Interviewer: The starting design is a nanobody against a UTRA domain-containing protein from Streptomyces.

The target sequence is MTAGEPVLRRSRVYRDEHTHAVISHSTSWIPASFAEQLPELVMGKRLSGGTSIDVITRHTGRPVAQRFSSMWARITTPADAGTLEIPEDARAAVIVLTVRVVDTNGMTIEYGVDVGGPGSRWAKEESVG

The nanobody starts as QVQLVESGGGLVQAGASLRLSCAASGSTIFFTDDEMGWYRQAPGKQRELVAAIILGDGDTNYADSVKGRFTISRDRAKNMVYLQMNSLKPEDTAVYYCNFNREGPFSSINSWGQGTQVTVSS

A model of the two together, with the target as the first chain:
Amino acid sequence: MTAGEPVLRRSRVYRDEHTHAVISHSTSWIPASFAEQLPELVMGKRLSGGTSIDVITRHTGRPVAQRFSSMWARITTPADAGTLEIPEDARAAVIVLTVRVVDTNGMTIEYGVDVGGPGSRWAKEESVG
Amino acid sequence: QVQLVESGGGLVQAGASLRLSCAASGSTIFFTDDEMGWYRQAPGKQRELVAAIILGDGDTNYADSVKGRFTISRDRAKNMVYLQMNSLKPEDTAVYYCNFNREGPFSSINSWGQGTQVTVSS
Repeated sequence: MTAGEPVLRRSRVYRDEHTHAVISHSTSWIPASFAEQLPELVMGKRLSGGTSIDVITRHTGRPVAQRFSSMWARITTPADAGTLEIPEDARAAVIVLTVRVVDTNGMTIEYGVDVGGPGSRWAKEESVG
Repeated sequence: QVQLVESGGGLVQAGASLRLSCAASGSTIFFTDDEMGWYRQAPGKQRELVAAIILGDGDTNYADSVKGRFTISRDRAKNMVYLQMNSLKPEDTAVYYCNFNREGPFSSINSWGQGTQVTVSS
């Protein structure tokens, strides 16, 4: 997305289904035009199309071509207290993950930032052959 | 990722009952807002929602055509989701698919089972 382009900001808290503890907090941004044309993206609904990306790519007819991801660590700040449900004075390491999703026309259709709570981990299973 | 295996389909007469099962497995932690559900697709038609359940609080959503006849439920200990289908009608004939859905840029999941055929004869 370009600077000054209208966007819709969305946030979501992920919780362990058993303990209800916060696992991570995600924020994503999508072009506002998609939110206007696809109201299900705003209402938090996803059942008929799966994910927001599925809904967008079905609408445009353009599949995802690339994902640009980054990951780094930082120490929590007081701003994390509400979103991660940790003490305001906590000083703990968290993992930040970002992703930029680009379709086959080179258009960025979503940018996301995920902050994993203290003690969370990111893991990937990969087949190599 | 989440692997889904359906079972319980078959051929029955109108008015009968069937219970579909979906086993979910994988290395993924399940979140409170994760959703599992059943969709169906009849020949020549688009896939449609039948019933869905939110894993954390058990909130359910049903298609109008099945309300009062079908019940979705979950066994959290076994990671199983069930669809109890009562008072089956010929129009319920379809392939029934289990779905697991999670929204998010890194953790987004939209997994489907292979489907199980339900055929209701008049």

How does it sit?

Designer: Numbering runs sequentially along each chain, without an antibody scheme. CDR1 lies along target residues 14 to 20, while framework R74 and R76 form salt bridges with the target's E17. In CDR3, E103 pairs with the target's R10, and F106 rests against its strands around L97. All structures and outcomes here are computed, and none is confirmed by experiment.

Interviewer: The first step edits CDR1 with F31W+T32P. What happens?

Designer: Predicted affinity falls sharply. F31 lay against the target's Y14, R15 and I23, and T32 shared a backbone hydrogen bond with its R15. The variant cannot be placed reliably. Proline lacks a backbone NH and tryptophan needs more room, so either could be responsible.

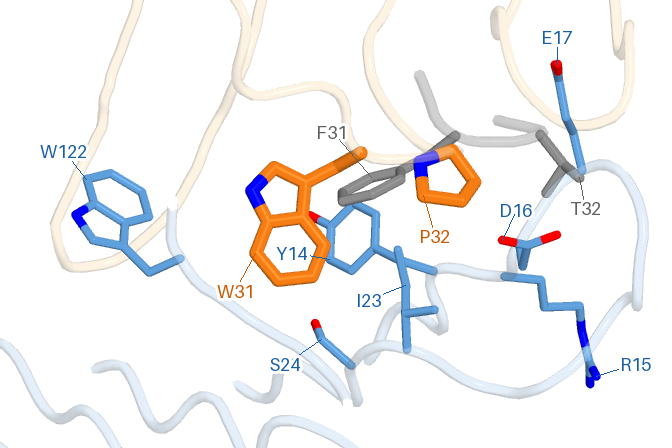
F31W+T32P near target Y14, R15 and I23, with old side chains gray, new ones orange and target residues blue. Here and below, any dashes link polar atoms that lie close in one sampled model; the description keeps to bonds found in a majority of the models.

Interviewer: What about I29P+N101D?

Designer: The pair is predicted to destabilize the complex. In CDR3, residue 101 trades a hydrogen bond to the target's G50 backbone for a salt bridge with its R46. P29 only grazes the target, while neighboring F30 and T32 lose some contact. The new charge pair apparently doesn't cover the losses.

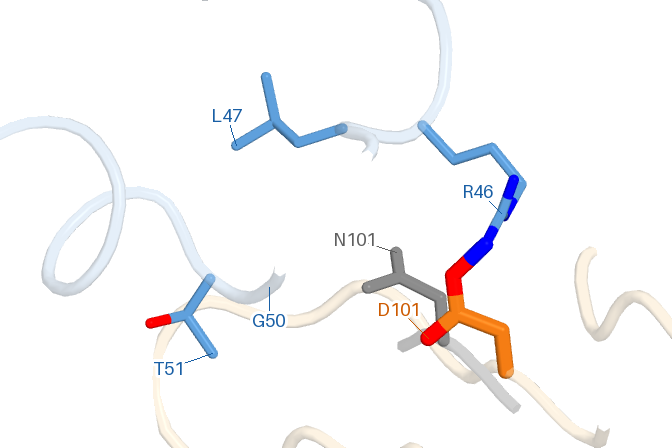
N101D with target R46 and G50.

Interviewer: And N101D+E103G?

Designer: That is computed to be strongly unfavorable, and its placement is uncertain. Glycine removes the side chain that paired with the target's R10, lay against R12 and hydrogen-bonded to S52. This may cost an anchor, though N101D could contribute too.

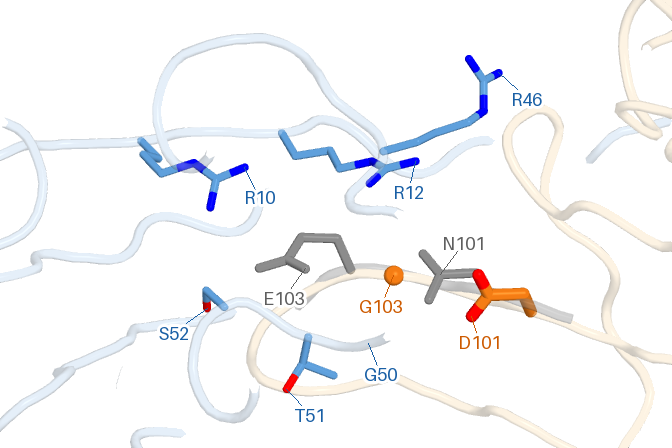
N101D+E103G with target R10, R12, R46 and S52.

Interviewer: How does T32Q fare alone?

Designer: It is predicted to bind more weakly. Glutamine keeps the backbone bond to the target's R15 and adds a hydrogen bond to H20, but no longer rests against E17. The binder's F31 also comes away from R15. Threonine's compact, branched shape may suit this stretch better.

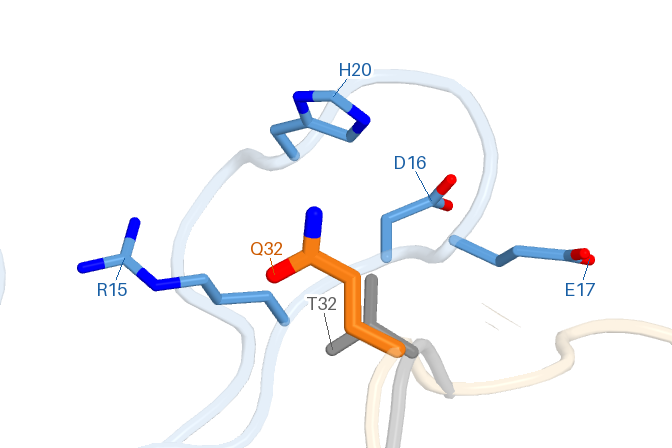
T32Q with target R15, E17 and H20.

Interviewer: What does reversing a charge with E103R do?

Designer: Predicted affinity falls. The salt bridge to the target's R10 and the hydrogen bonds to Y14 and S52 disappear, leaving the arginine skimming the surface. The target's R10 and R12 make this patch positive, which plausibly favors an acid.

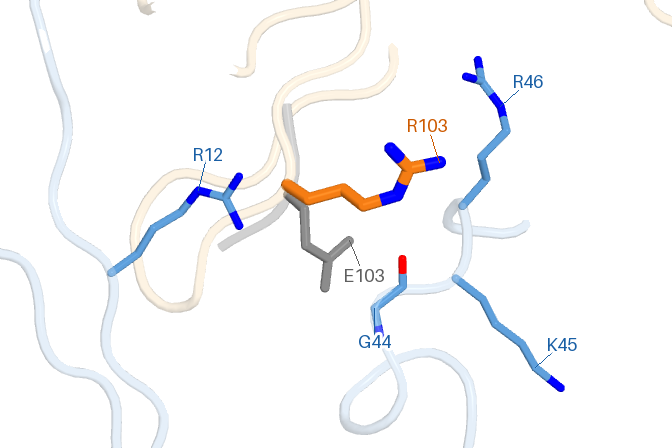
E103R near target R12, K45 and R46, with the old binder laid onto the new pose.

Interviewer: Next is F31Y+D59R.

Designer: This is predicted to stabilize the complex, so it becomes the incumbent. Tyrosine keeps an aromatic ring against the target's Y14, R15 and I23. Position 59, in CDR2, has no lasting contact before or after. The contacts don't explain the gain, and neither edit can take the credit alone.

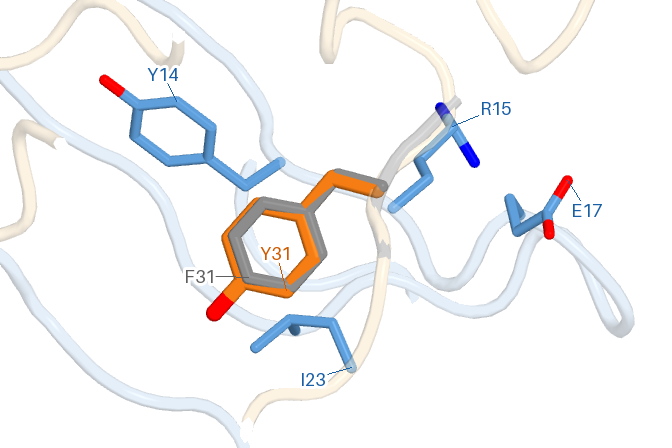
F31Y with target Y14, R15 and I23.

Interviewer: What does I29T do on that background?

Designer: Predicted affinity rises, and the edit is carried forward. Isoleucine only brushed the target's D16, whereas threonine settles against it. A small polar side chain is probably a better neighbor for that carboxylate. Over in CDR3, P105 gains contact with the target's V99.

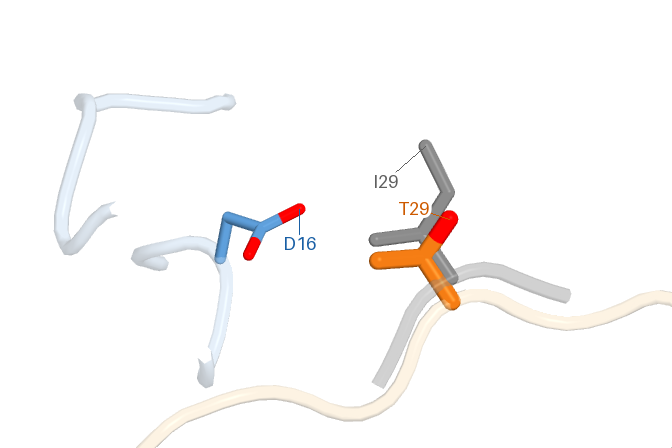
I29T with target D16.

Interviewer: And D33T, in the same loop?

Designer: It is inferior to the incumbent by the score. Both residues touch the target only lightly, aspartate at R12 and V13, threonine at V13 and Y14. The binder's P105 loses its contacts with target S28, R67 and V99. The cost may be indirect, or reflect losing an acid near a basic patch.

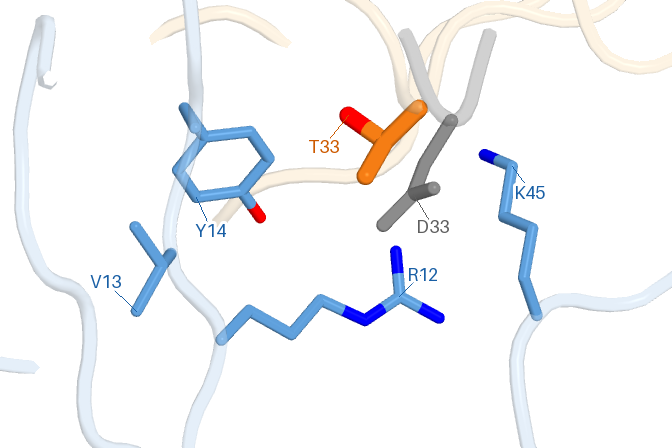
D33T with target R12, V13 and Y14.

Interviewer: How about Y31W+E103P?

Designer: The variant is predicted to bind more weakly. Tryptophan keeps the target's Y14 and I23 but loses R15. Proline lies against the target's R46, giving up the glutamate's salt bridge and hydrogen bonds. The binder's F106 gains contacts as P105 loses some. The missing polar network is a likely cause, but the edits aren't separated.

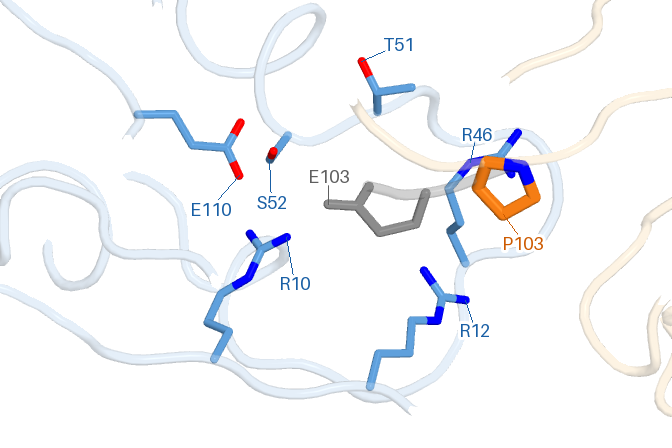
E103P with target R10, R46 and S52.

Interviewer: What comes of L55F+S108K?

Designer: The pair is computed to be favorable and makes the new incumbent. In CDR3, S108 hardly reached the target's T51. Lysine extends along T51 and I53, hydrogen-bonds to S52 and forms a salt bridge with E110, despite the positive R10 nearby. CDR2's residue 55 just grazes the target's E17 either way. The contacts point toward the lysine, although it is never assessed alone.

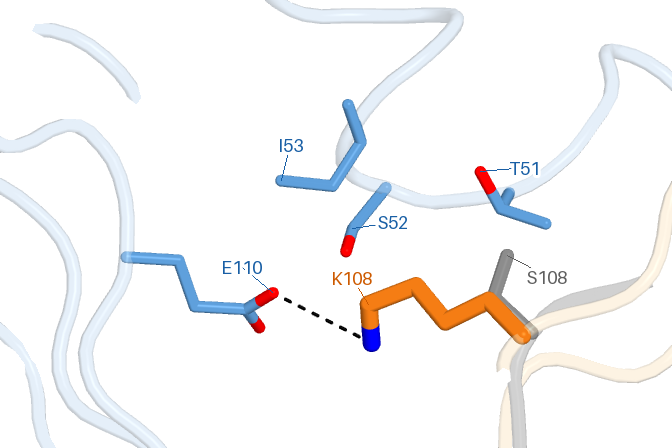
S108K with target T51, S52, I53 and E110.

Interviewer: What about another lysine, P105K?

Designer: Predicted affinity drops steeply. In the incumbent, proline nestles against the target's Y14, I23, S24 and D114. Lysine makes salt bridges with its E110 and D114 but leaves the other three, and the binder's D33 loses a salt bridge to target K45. Proline's close fit and rigidity seem to matter more than added charge pairs.

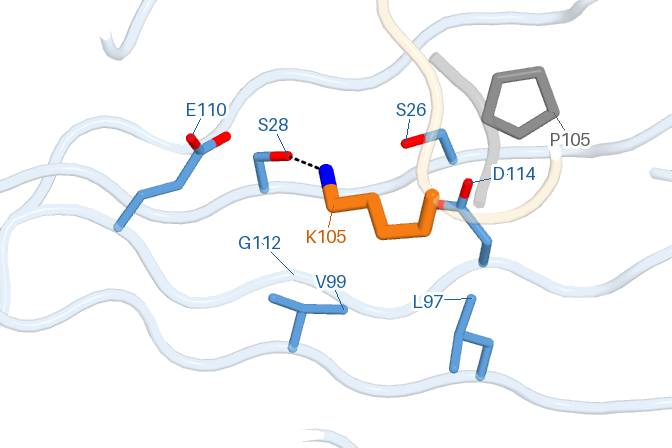
P105K with target S28, V99, E110 and D114.

Interviewer: And Y31R+S107L?

Designer: Together they are predicted to destabilize the complex greatly. Arginine touches the target's Y14 and I23 but loses R15, whose charge may repel it. S107 brushed the target's W122, and leucine finds no stable partner. The salt bridge from D33 to target K45 also goes. Either edit could carry the penalty.

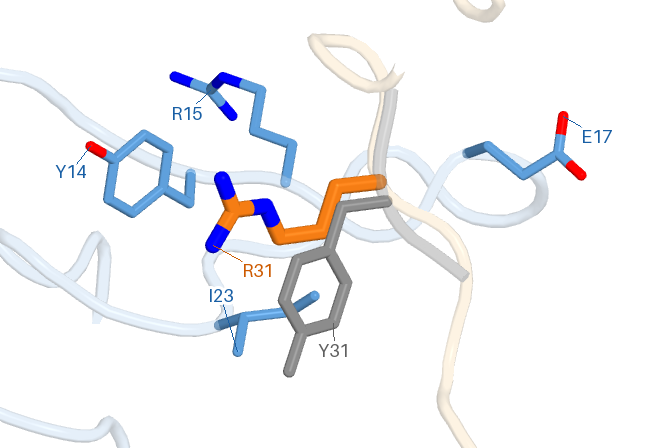
Y31R with target Y14, R15 and I23.

Interviewer: Where does F30Y+I54R land?

Designer: Predicted affinity is about unchanged, so the incumbent stays. Residue 30 keeps its backbone hydrogen bond with the target's E17, though it no longer leans against that residue. CDR2's residue 54 loses the target's K45 and L47, while the binder's A52 picks up L47. The lost contacts seem dispensable or compensated.

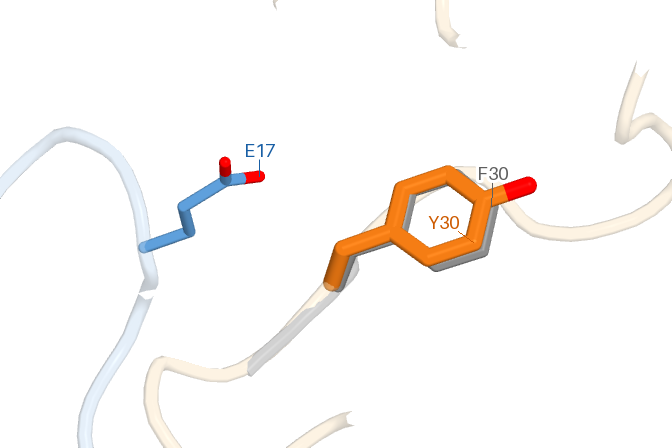
F30Y with target E17.

Interviewer: Then N101F+N110Q, both in CDR3?

Designer: That is predicted to bind far more weakly. Phenylalanine still meets the target's G50, but the longer glutamine loses the hydrogen bond N110 made to target D54. Framework Y39 also loses its bond to the target's G49 backbone. Extra bulk at either position may spoil the fit along this loop.

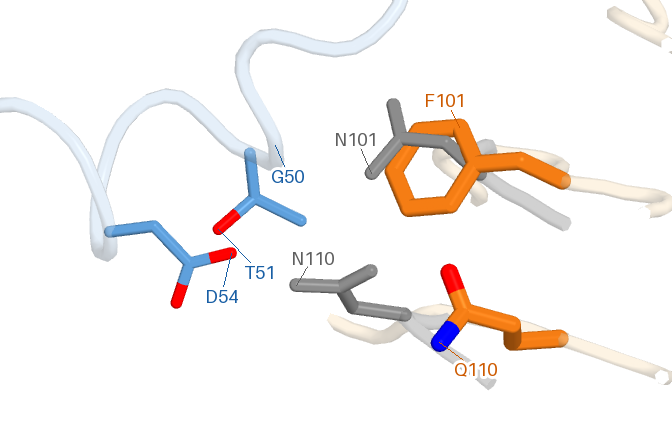
N101F+N110Q with target G50, T51 and D54.

Interviewer: What does T32S+G104N give?

Designer: A large fall in predicted affinity. Serine retains the backbone bond to the target's R15, but without threonine's methyl group it stops nestling against R15 and E17. Asparagine presses against the target's Y14, which glycine only skimmed. Lost contact in CDR1 and crowding in CDR3 are both plausible.

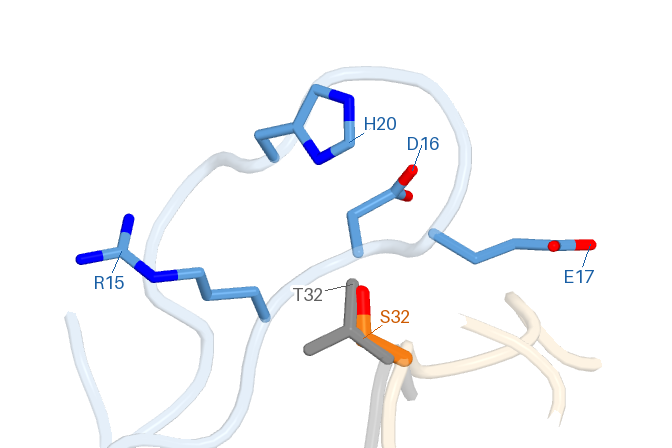
T32S with target R15 and E17.

Interviewer: How does F55K compare?

Designer: It is computed to be unfavorable. Lysine forms a salt bridge with the target's E17, which phenylalanine hardly touched, but framework R74 loses its own bridge to E17. The binder's E103 also comes off target R12. The lysine appears to compete for a charge that already has a partner.

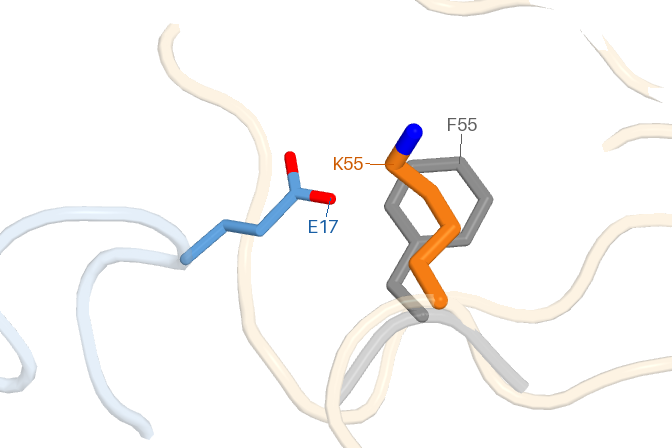
F55K with target E17.

Interviewer: And G104A, which adds just a methyl group?

Designer: It is far inferior by the score. Alanine gains contact and a backbone hydrogen bond with the target's Y14, but the binder's P105 loses Y14, and Y39 loses its bond to target G49. With the asparagine variant, this suggests the loop needs glycine's small size or backbone freedom.

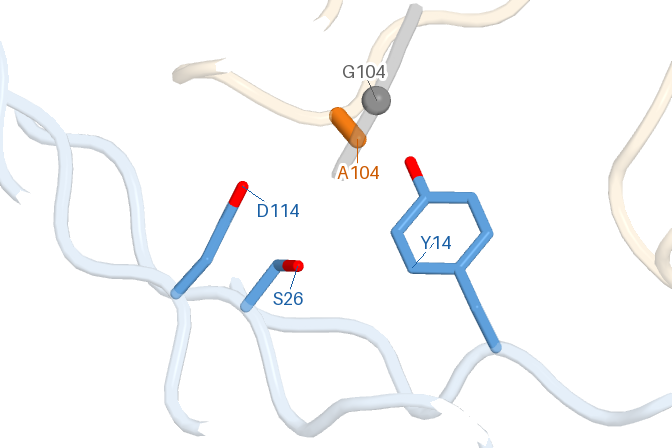
G104A with target Y14, S26 and D114.

Interviewer: What about E35S+P105S?

Designer: The pair is predicted to destabilize the complex severely. CDR1's residue 35 leaves the target's L47 and only grazes R46. Serine at 105 hydrogen-bonds to the target's S26 and D114 but gives up Y14, I23 and S24. That echoes P105K, where new polar bonds didn't replace proline, though E35S may share the blame.

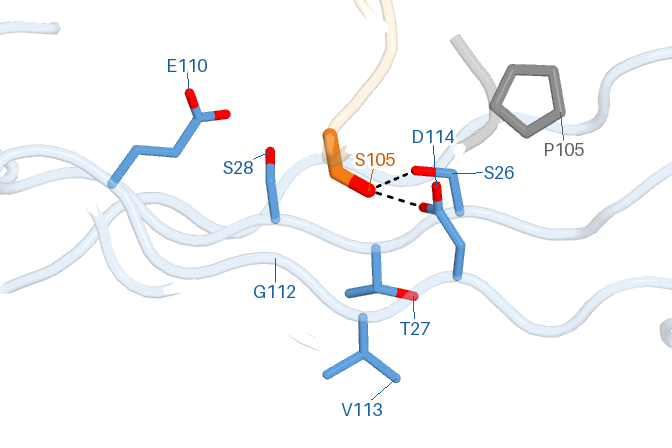
P105S with target S26, G112 and D114, with the old binder laid onto the new pose.

Interviewer: Which design is best overall?

Designer: The one carrying I29T+F31Y+L55F+D59R+S108K. It is predicted to bind far more tightly than the start, with a confidently modelled interface.

Its sequence is QVQLVESGGGLVQAGASLRLSCAASGSTTFYTDDEMGWYRQAPGKQRELVAAIIFGDGRTNYADSVKGRFTISRDRAKNMVYLQMNSLKPEDTAVYYCNFNREGPFSKINSWGQGTQVTVSS

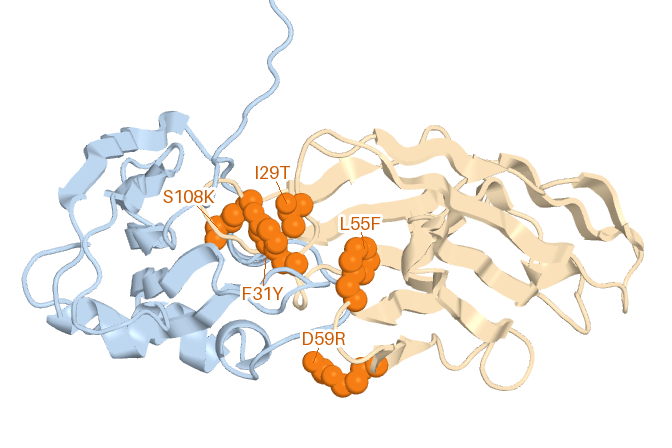
The whole final complex, with the target pale blue, the binder pale orange and side chains that differ from the start as orange spheres.

Interviewer: So what does this target want from a binder?

Designer: The predictions favor a CDR1 whose residues 30 and 32 make backbone hydrogen bonds to the target's E17 and R15. They favor threonine at 29 and 32, aspartate at 33 near target K45, and tyrosine or phenylalanine at 31 against target R15 and I23. Framework R74 supplies a charge partner for the target's E17.

In CDR3, they favor glutamate at 103 for the target's R10 and S52, followed by glycine and proline beside its Y14. F106 sets an aromatic ring against the target's L97 and W122. The best design also has a lysine at 108 reaching target E110, and asparagines at 101 and 110 meeting target G50 and D54.

They disfavor removing the acid at 103, adding a side chain at 104, replacing the proline at 105 with a polar residue, and crowding the target's E17 with another positive charge. Here, a new salt bridge or hydrogen bond is often predicted to be a poor trade when existing contacts give way.